The target is Phosphocarrier, HPr family, from Oscillospiraceae: MLSTLRVMGGGEMVSEEVTVLNLLGLHARPIAKLVKTLSGSGDSVSLWKGDHSADAKDIYQIMMLDAKCGDQLKVCVDGPDESKTLETVVELFRAKFNET
The first baseline is a nanobody, with residues numbered straight along the chain rather than by an antibody scheme: EVQLVESGGGLVQPGGSLRLSCAASGRTISDYAMAWFRQAPGQEREFVAGILPNNGKLLYADSVRGRFTNSRDNSKNTLYLQMNSLRAEDTAVYYCAALRVLYDDDTDDISYTRYWGQGTLVTVSS

This is the structural model for those sequences.
């Protein structure tokens, strides 16, 4: 189910809450995969943990979230392909970034 | 490896100010993302402020934006957190962190290292 937030900056964006399911948290391998997946996108993608946000294309910013297994994050996407990009990111979290 | 020692914590009244220091040794902090985290009793550790290594970009949690200023003095190898307009909810142990991404040119993988200080207690109370 897609949650939509249309109030930031008066423009259009989409968002959805995700849970970190990886037992070791959002460690180096999931972070690298997320950044690589988004590297070709023209959309702006941010992850929120509480009142702190990270540019999902920046490894250091994601590291500073210090996201652990069970943490809930909000994914915000704004751009020309925002719904598709959001769906892609949400699926990465649901699939535990394809880790076994 | 990097060793980090925080100082400057203490008891302060609401609305007051404190300046935290994080003295680093072992390596220069200019190559690291430097950050402050805090942890109140019974709560998870949370991000407060950060400085990115290459471009010096400053990052803040929304709850502290406009009140806290993160900075570094490379000549002293020291990170500072100036905290103004302090509130009771700012009470916590404050930790300095140094983070570096290690990239292996022979593979497509990345990894990173994180160092923590021992923390300094800030108490905001009447």
């Amino acid at each position: 189910m897609l949650s939509t937030l249309r109030v930031m900056g008066g423009g259009e964006m989409v968002s959805e809450e995700v849970t970190v399911l990886n037992l070791l948290g959002l460690h180096a391998r999931p972070i690298a995969k997320l950044v690589k997946t988004l590297s070709g996108s023209g959309d702006s993608v941010s992850l929120w943990k509480g009142d702190h946000s990270a540019d999902a294309k920046d490894i250091y910013q994601i590291m500073m979230l210090d996201a652990k297994c069970g943490d809930q994050l909000k994914v915000c996407v704004d751009g020309p392909d925002e719904s598709k990009t959001l769906e892609t990111v949400v699926e990465l979290f649901r699939a535990k970034f394809n880790e076994t | 490896e990097v060793q980090l020692v925080e100082s400057g914590g203490g008891l302060v009244q609401p609305g007051g100010s404190l300046r935290l220091s994080c003295a680093a040794s072992g390596r220069t902090i200019s190559d690291y993302a430097m950050a402050w985290f805090r942890q109140a009793p019974g709560q998870e550790r949370e991000f407060v402020a950060g400085i990115l290594p290459n471009n010096g970009k400053l990052l803040y949690a929304d709850s502290v934006r406009g009140r806290f200023t993160n900075s570094r003095d490379n000549s002293k190898n020291t990170l500072y957190l100036q905290m103004n307009s302090l509130r009771a909810e700012d009470t916590a142990v404050y930790y300095c962190a140094a983070l570096r991404v290690l990239y292996d040119d022979d593979t497509d993988d990345i990894s990173y290292t994180r160092y923590w200080g021992q923390g300094t207690l800030v108490t905001v109370s009447s």
Every verdict on binding below is a prediction drawn from a modelled interface; structures and outcomes alike are computed, not measured.

Q: Would the L52T, Y112L variant be preferred over the baseline for engaging the target?

A: No; neither is predicted to bind better, so the baseline stays. In CDR2, L52 rests against the target's Q61, while T52 makes only marginal contact with D58, Q61 and M64. In CDR3, Y112 touches the target's H27, A28 and M63, and its side chain hydrogen-bonds to the backbone of L26. L112 keeps A28 and M63 but cannot form that bond. Since leucine still covers the greasy part of the site, the losses may simply be small ones.

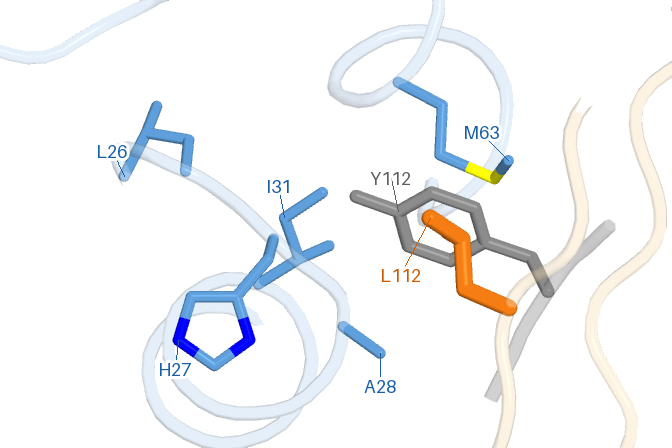
Close-up of Y112L, with the old side chain in gray, the new one in orange and the target's L26, H27, A28, I31 and M63 in blue. Here and below, any dashes link polar atoms that lie close in one sampled model; the text goes by what most predictions agree on, which may be fewer bonds.

Q: If the L99F, D109E variant were made, would it lose grip on the target?

A: No, its grip is predicted to tighten, and F99 and E109 join the baseline. Both positions are in CDR3. L99 meets only the target's M63, whereas F99 reaches Y60, M63 and M64. D109 starts with a salt bridge to the target's R29, and E109 sits near R29 without a firm contact. The likelier benefit is the larger aromatic surface of F99 against a greasy patch, though the two mutations are not tested apart.

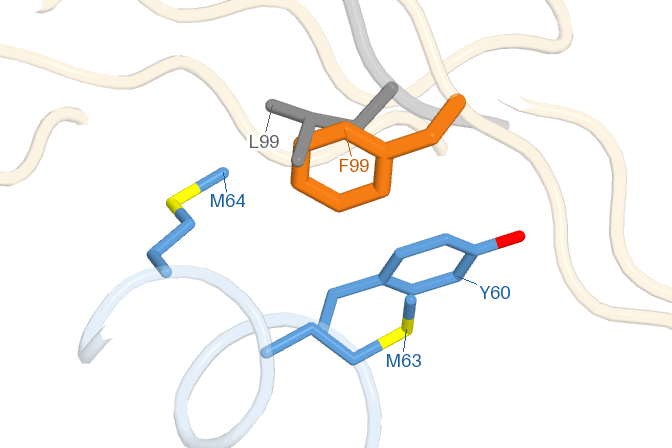
Close-up of L99F, with the target's Y60, M63 and M64.

Q: Would you expect L52I together with F99L to help this binder engage the target?

A: No, the pair is predicted to hinder engagement, so the baseline keeps L52 and F99. I52 trades the target's Q61 for Y60 and M64, which looks like a fair exchange. L99 falls back to M63 alone, giving up Y60 and M64. The smaller side chain at 99 may account for part of the loss, but the variant cannot say which mutation matters more.

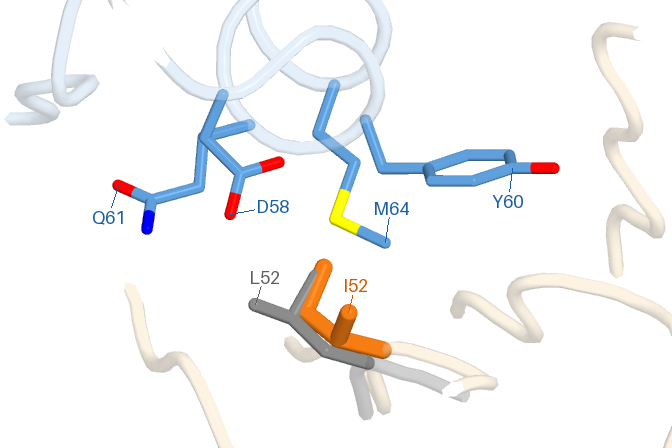
Close-up of L52I, with the target's D58, Y60, Q61 and M64.

Q: Would the G50Q, D105W variant be preferred over the baseline for engaging the target?

A: No, the baseline is predicted to bind far better, and it stands. Both newcomers gain contact: Q50, in CDR2, now lies against the target's M64, and W105, in CDR3, against V35 and K36. Meanwhile the binder's D62 loses its paired backbone hydrogen bonds with the target's D51. One inference is that extra bulk disturbs a fit that was already close, so that new contacts do not repay what is lost.

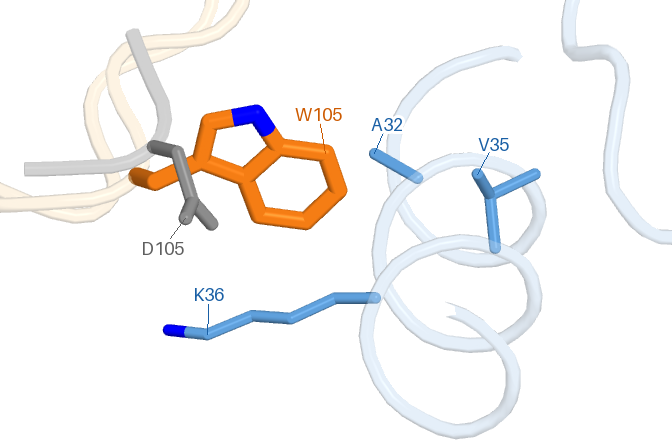
Close-up of D105W, with the target's A32, V35 and K36.

Q: If the I110V, Y112D variant were made, would it lose grip on the target?

A: No, its grip is predicted to tighten, and V110 and D112 enter the baseline. I110 touches the target's A28 and R29; the slightly smaller V110 touches A28 and A32. Y112 has been resting on A28 and M63. D112 keeps both neighbors and adds a side-chain hydrogen bond to the backbone of A28. That polar bond is a plausible source of the gain, although V110 arrives at the same time.

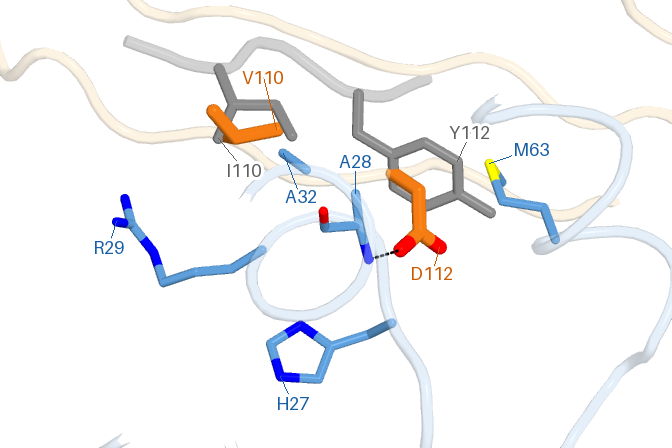
Close-up of Y112D and I110V, with the target's H27, A28, R29, A32 and M63.

Q: Would you expect A33S together with D112L to help this binder engage the target?

A: No, the pair is predicted to hinder engagement badly, so A33 and D112 remain. In CDR1, S33 touches the target's Y60 just as A33 does. L112 still rests on A28 and M63 but lacks the hydrogen bond to A28's backbone. Leucine has no polar group to replace it, which may be much of the problem, though A33S cannot be cleared of blame.

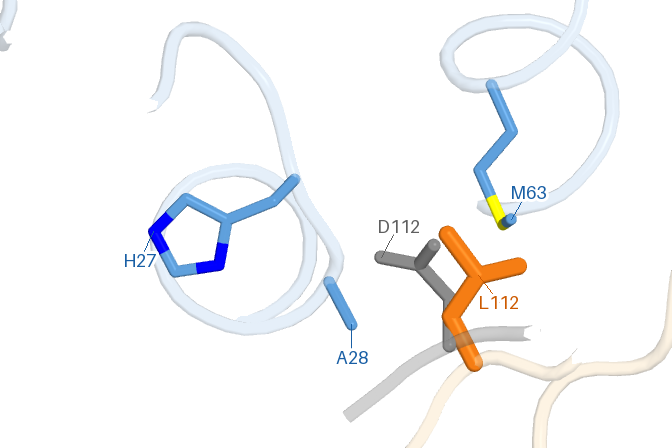
Close-up of D112L, with the target's H27, A28 and M63.

Q: Would the L52F, S111G variant be preferred over the baseline for engaging the target?

A: No, the baseline is predicted to bind better, and it is kept. L52 lies against the target's Y60 and Q61. F52 keeps Q61, drops Y60 and picks up D58 and M64. In CDR3, position 111 only grazes A28 with either residue. The contacts do not explain the loss; glycine may make the loop more flexible, but that is only a guess.

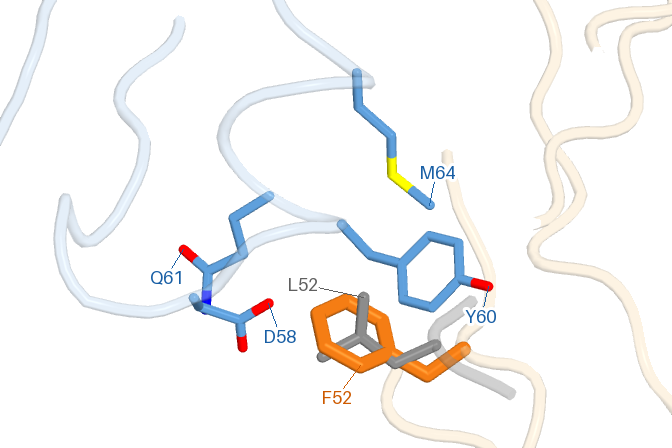
Close-up of L52F, with the target's D58, Y60, Q61 and M64.

Q: If the V110I, D112I variant were made, would it lose grip on the target?

A: Yes, its grip is predicted to loosen a great deal, so V110 and D112 stay. I110 swaps the target's A28 for I59 while keeping A32. I112 holds on to A28 and M63 but loses the hydrogen bond to A28's backbone. Elsewhere, L52 lets go of Y60 and Q61, and F99 of M64. Again a greasy side chain at 112 cannot supply the polar bond, a likely but unisolated cause.

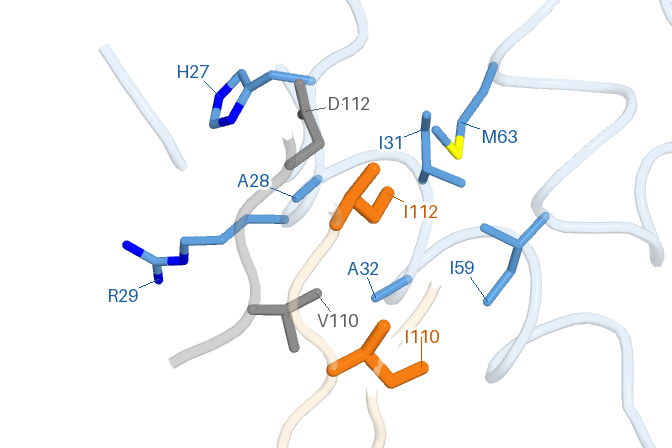
Close-up of D112I and V110I, with the target's H27, A28, R29, I31, A32, I59 and M63.

Q: Would you expect G50T together with F99L to help this binder engage the target?

A: No, the pair is predicted to hinder engagement badly, and the baseline is unchanged. T50 gains contact with the target's M64, and L99 touches Y60 as well as the M63 and M64 that F99 already meets. Yet D62 loses all its contact with the target's D51, including its backbone hydrogen bonds. Added bulk at 50 may be to blame, since contact at 99 does not shrink.

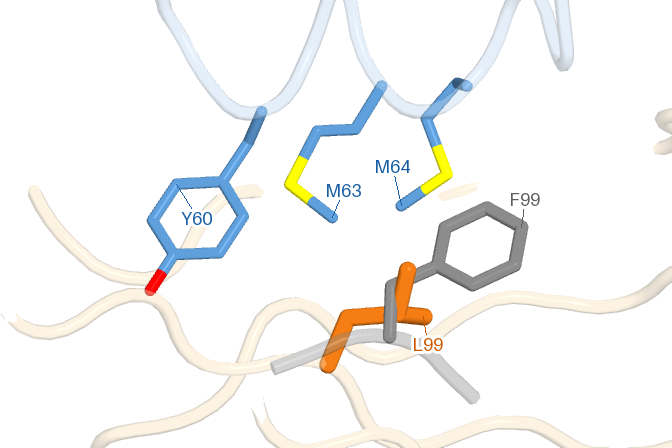
Close-up of F99L, with the target's Y60, M63 and M64.

Q: Would the A33V, G50S variant be preferred over the baseline for engaging the target?

A: No, the baseline is predicted to bind far better, so A33 and G50 stay. V33 keeps the target's Y60 and adds M64, and S50 also reaches M64. Against that, the paired backbone bonds between D62 and the target's D51 go, as do the side-chain hydrogen bonds from S63 to D51 and from D112 to the backbone of A28. Both mutations add size, and that may upset the fit around them.

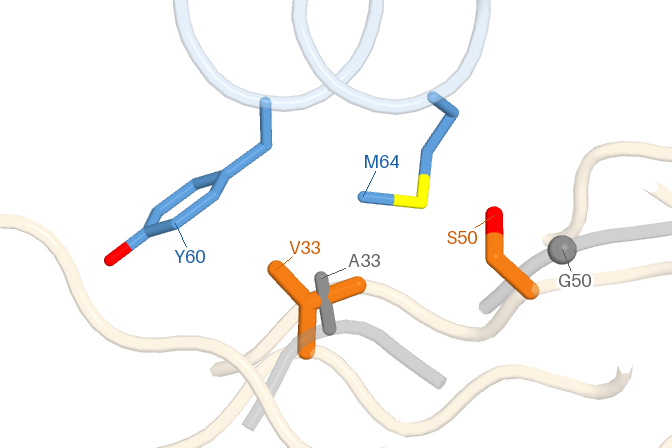
Close-up of A33V and G50S, with the target's Y60 and M64.

Q: If the K57H, F99R variant were made, would it lose grip on the target?

A: Yes, its grip is predicted to loosen a great deal, and the baseline holds. The binder also settles in a shifted position. Residue 57, in CDR2, is only marginally near the target's Q61 before and after. F99 covers M63 and M64, while R99 keeps M63 alone. A charged side chain probably suits this methionine patch poorly, though K57H comes along with it.

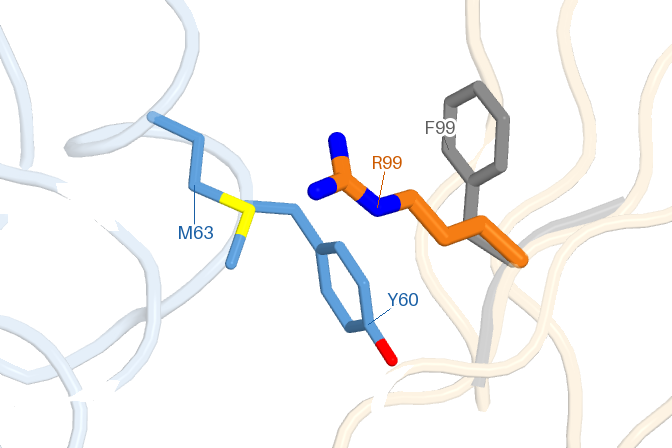
Close-up of F99R, with the old binder laid onto the new pose and the target's Y60 and M63 shown.

Q: Would you expect F99L together with E109D to help this binder engage the target?

A: No, engagement is predicted to be about unaffected, so F99 and E109 stay by default. L99 keeps the target's M63 but loses M64. E109 has a salt bridge with R29, and the shorter D109 has no steady partner. This pair restores the starting residues at both positions, yet costs little here. Perhaps the changes made since at 110 and 112 reduce the need for them; the contacts do not settle it.

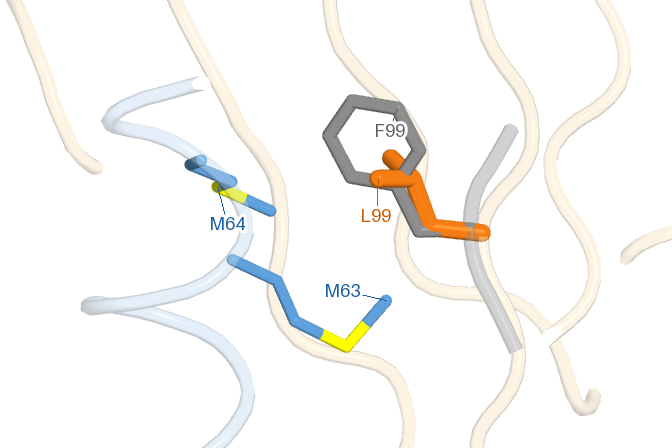
Close-up of F99L, with the target's M63 and M64.

Q: Would the V101A, R114M variant be preferred over the baseline for engaging the target?

A: No, the baseline is predicted to bind better, and it stays. In CDR3, A101 keeps its backbone hydrogen bond to the target's Y60 but no longer touches M63. R114 has a salt bridge with D66 and side-chain hydrogen bonds to the backbones of L26 and M63; M114 merely brushes M63. Losing a positive charge opposite an acid is a reasonable explanation, with V101A possibly adding to the cost.

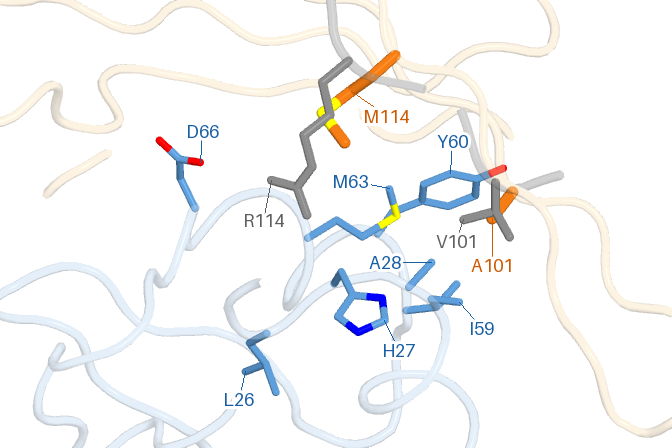
Close-up of V101A and R114M, with the target's L26, H27, A28, I59, Y60, M63 and D66.

Q: If the A33S, D112I variant were made, would it lose grip on the target?

A: Yes, its grip is predicted to loosen a great deal, leaving the baseline as it was. S33 meets the target's Y60 as A33 does. I112 still touches A28 and M63 but, being nonpolar, cannot replace the aspartate's hydrogen bond to A28's backbone. That is the likelier weakness, although A33S is present too. The binder's R45 also loses its salt bridge with D66.

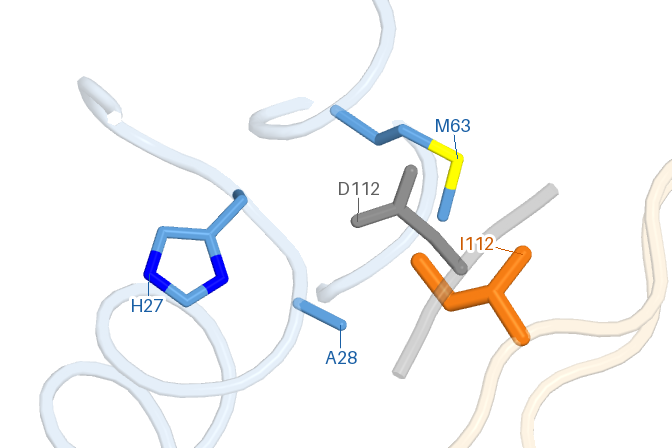
Close-up of D112I, with the target's H27, A28 and M63.

Q: Would you expect F99Y together with E109W to help this binder engage the target?

A: No, the pair is predicted to hinder engagement, so the baseline keeps both residues. Y99 exchanges the target's M64 for Y60 and keeps M63. W109 loses the salt bridge with R29 and finds no steady contact of its own. That lost bridge cannot be the whole story, because D109 loses it as well without a predicted penalty. The bulk of tryptophan or the added polarity of tyrosine may contribute.

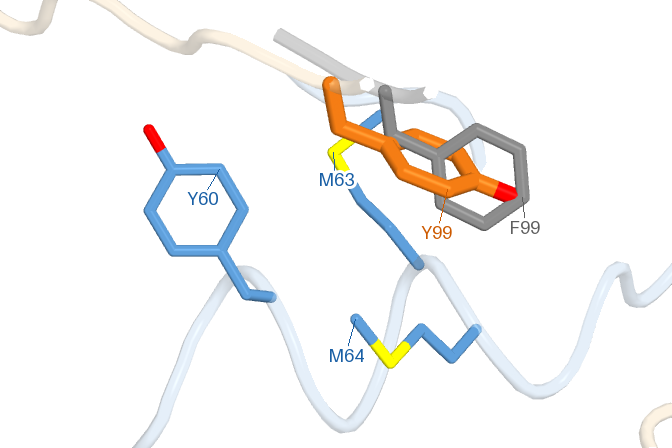
Close-up of F99Y, with the target's Y60, M63 and M64.

Q: Would the N54G, T107G variant be preferred over the baseline for engaging the target?

A: Yes, it is predicted to bind better, and G54 and G107 join the baseline. Neither N54, in CDR2, nor T107, in CDR3, has steady contact with the target, and G107 only skims A32. The visible gain is next door, where Y103 now lies against A32 and I59. Glycine can free a loop to settle differently, which may be what happens here, but the contacts do not prove it or separate the two mutations.

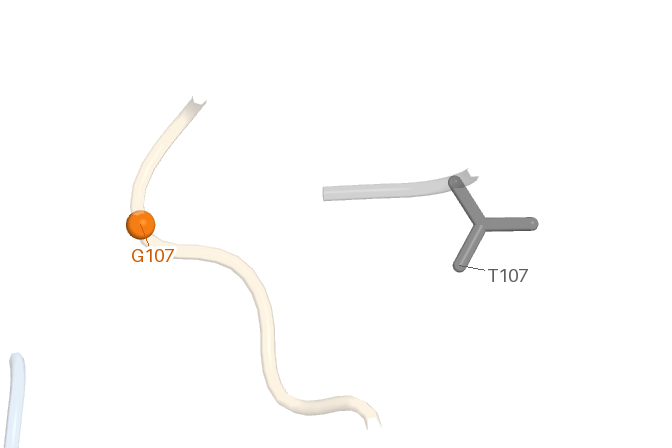
Close-up of T107G, with the old binder laid onto the new pose and no target residue close enough to be drawn.

The last baseline is the best design overall, predicted to bind far better than the starting nanobody. It carries N54G, L99F, T107G, D109E, I110V and Y112D: EVQLVESGGGLVQPGGSLRLSCAASGRTISDYAMAWFRQAPGQEREFVAGILPGNGKLLYADSVRGRFTNSRDNSKNTLYLQMNSLRAEDTAVYYCAAFRVLYDDDGDEVSDTRYWGQGTLVTVSS

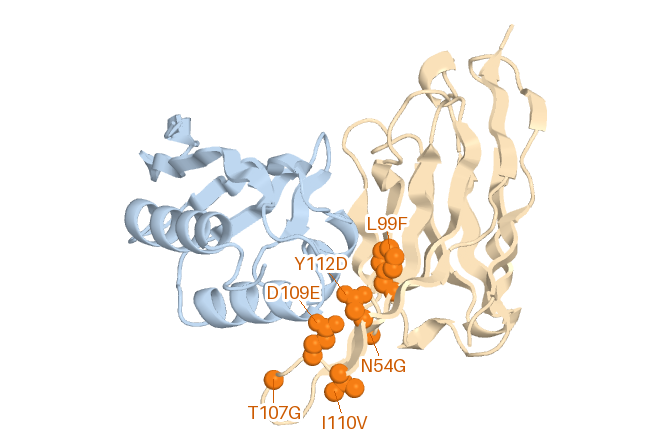
The whole final complex, with the target in pale blue, the binder in pale orange and the side chains that differ from the start as orange spheres.

What does this target want from a binder? The predictions favor a CDR3 that combines greasy contact with a few well-placed polar groups. At 112, they favor aspartate, whose side chain bonds to the backbone of the target's A28. Leucine or isoleucine in its place comes with a large predicted loss each time, always beside another mutation, though leucine in place of the original tyrosine costs little.

At 99, phenylalanine suits the target's M63 and M64. Leucine can be tolerated in one pairing, while arginine and tyrosine appear only in weaker variants. Position 114 favors arginine, facing the target's D66, and 101 favors valine, but these two are tested only together. At 109, an acid near the target's R29 is the safer choice: aspartate and glutamate both serve, whereas tryptophan accompanies a loss.

Position 50 favors bare glycine. Glutamine, threonine and serine all touch M64, yet all come with large predicted losses and disturbed backbone pairing between D62 and the target's D51. Position 33 seems to favor small alanine, though its variants always carry a second suspect mutation. At 52, leucine is a sound default; threonine is neutral in its pairing, while isoleucine and phenylalanine accompany losses.

The broad warning is to avoid adding bulk where the fit is already close, or trading a polar bond for grease. More contacts do not guarantee a better predicted binder, and a residue that hardly meets the target, such as G54 or G107, may still matter through the loop it shapes.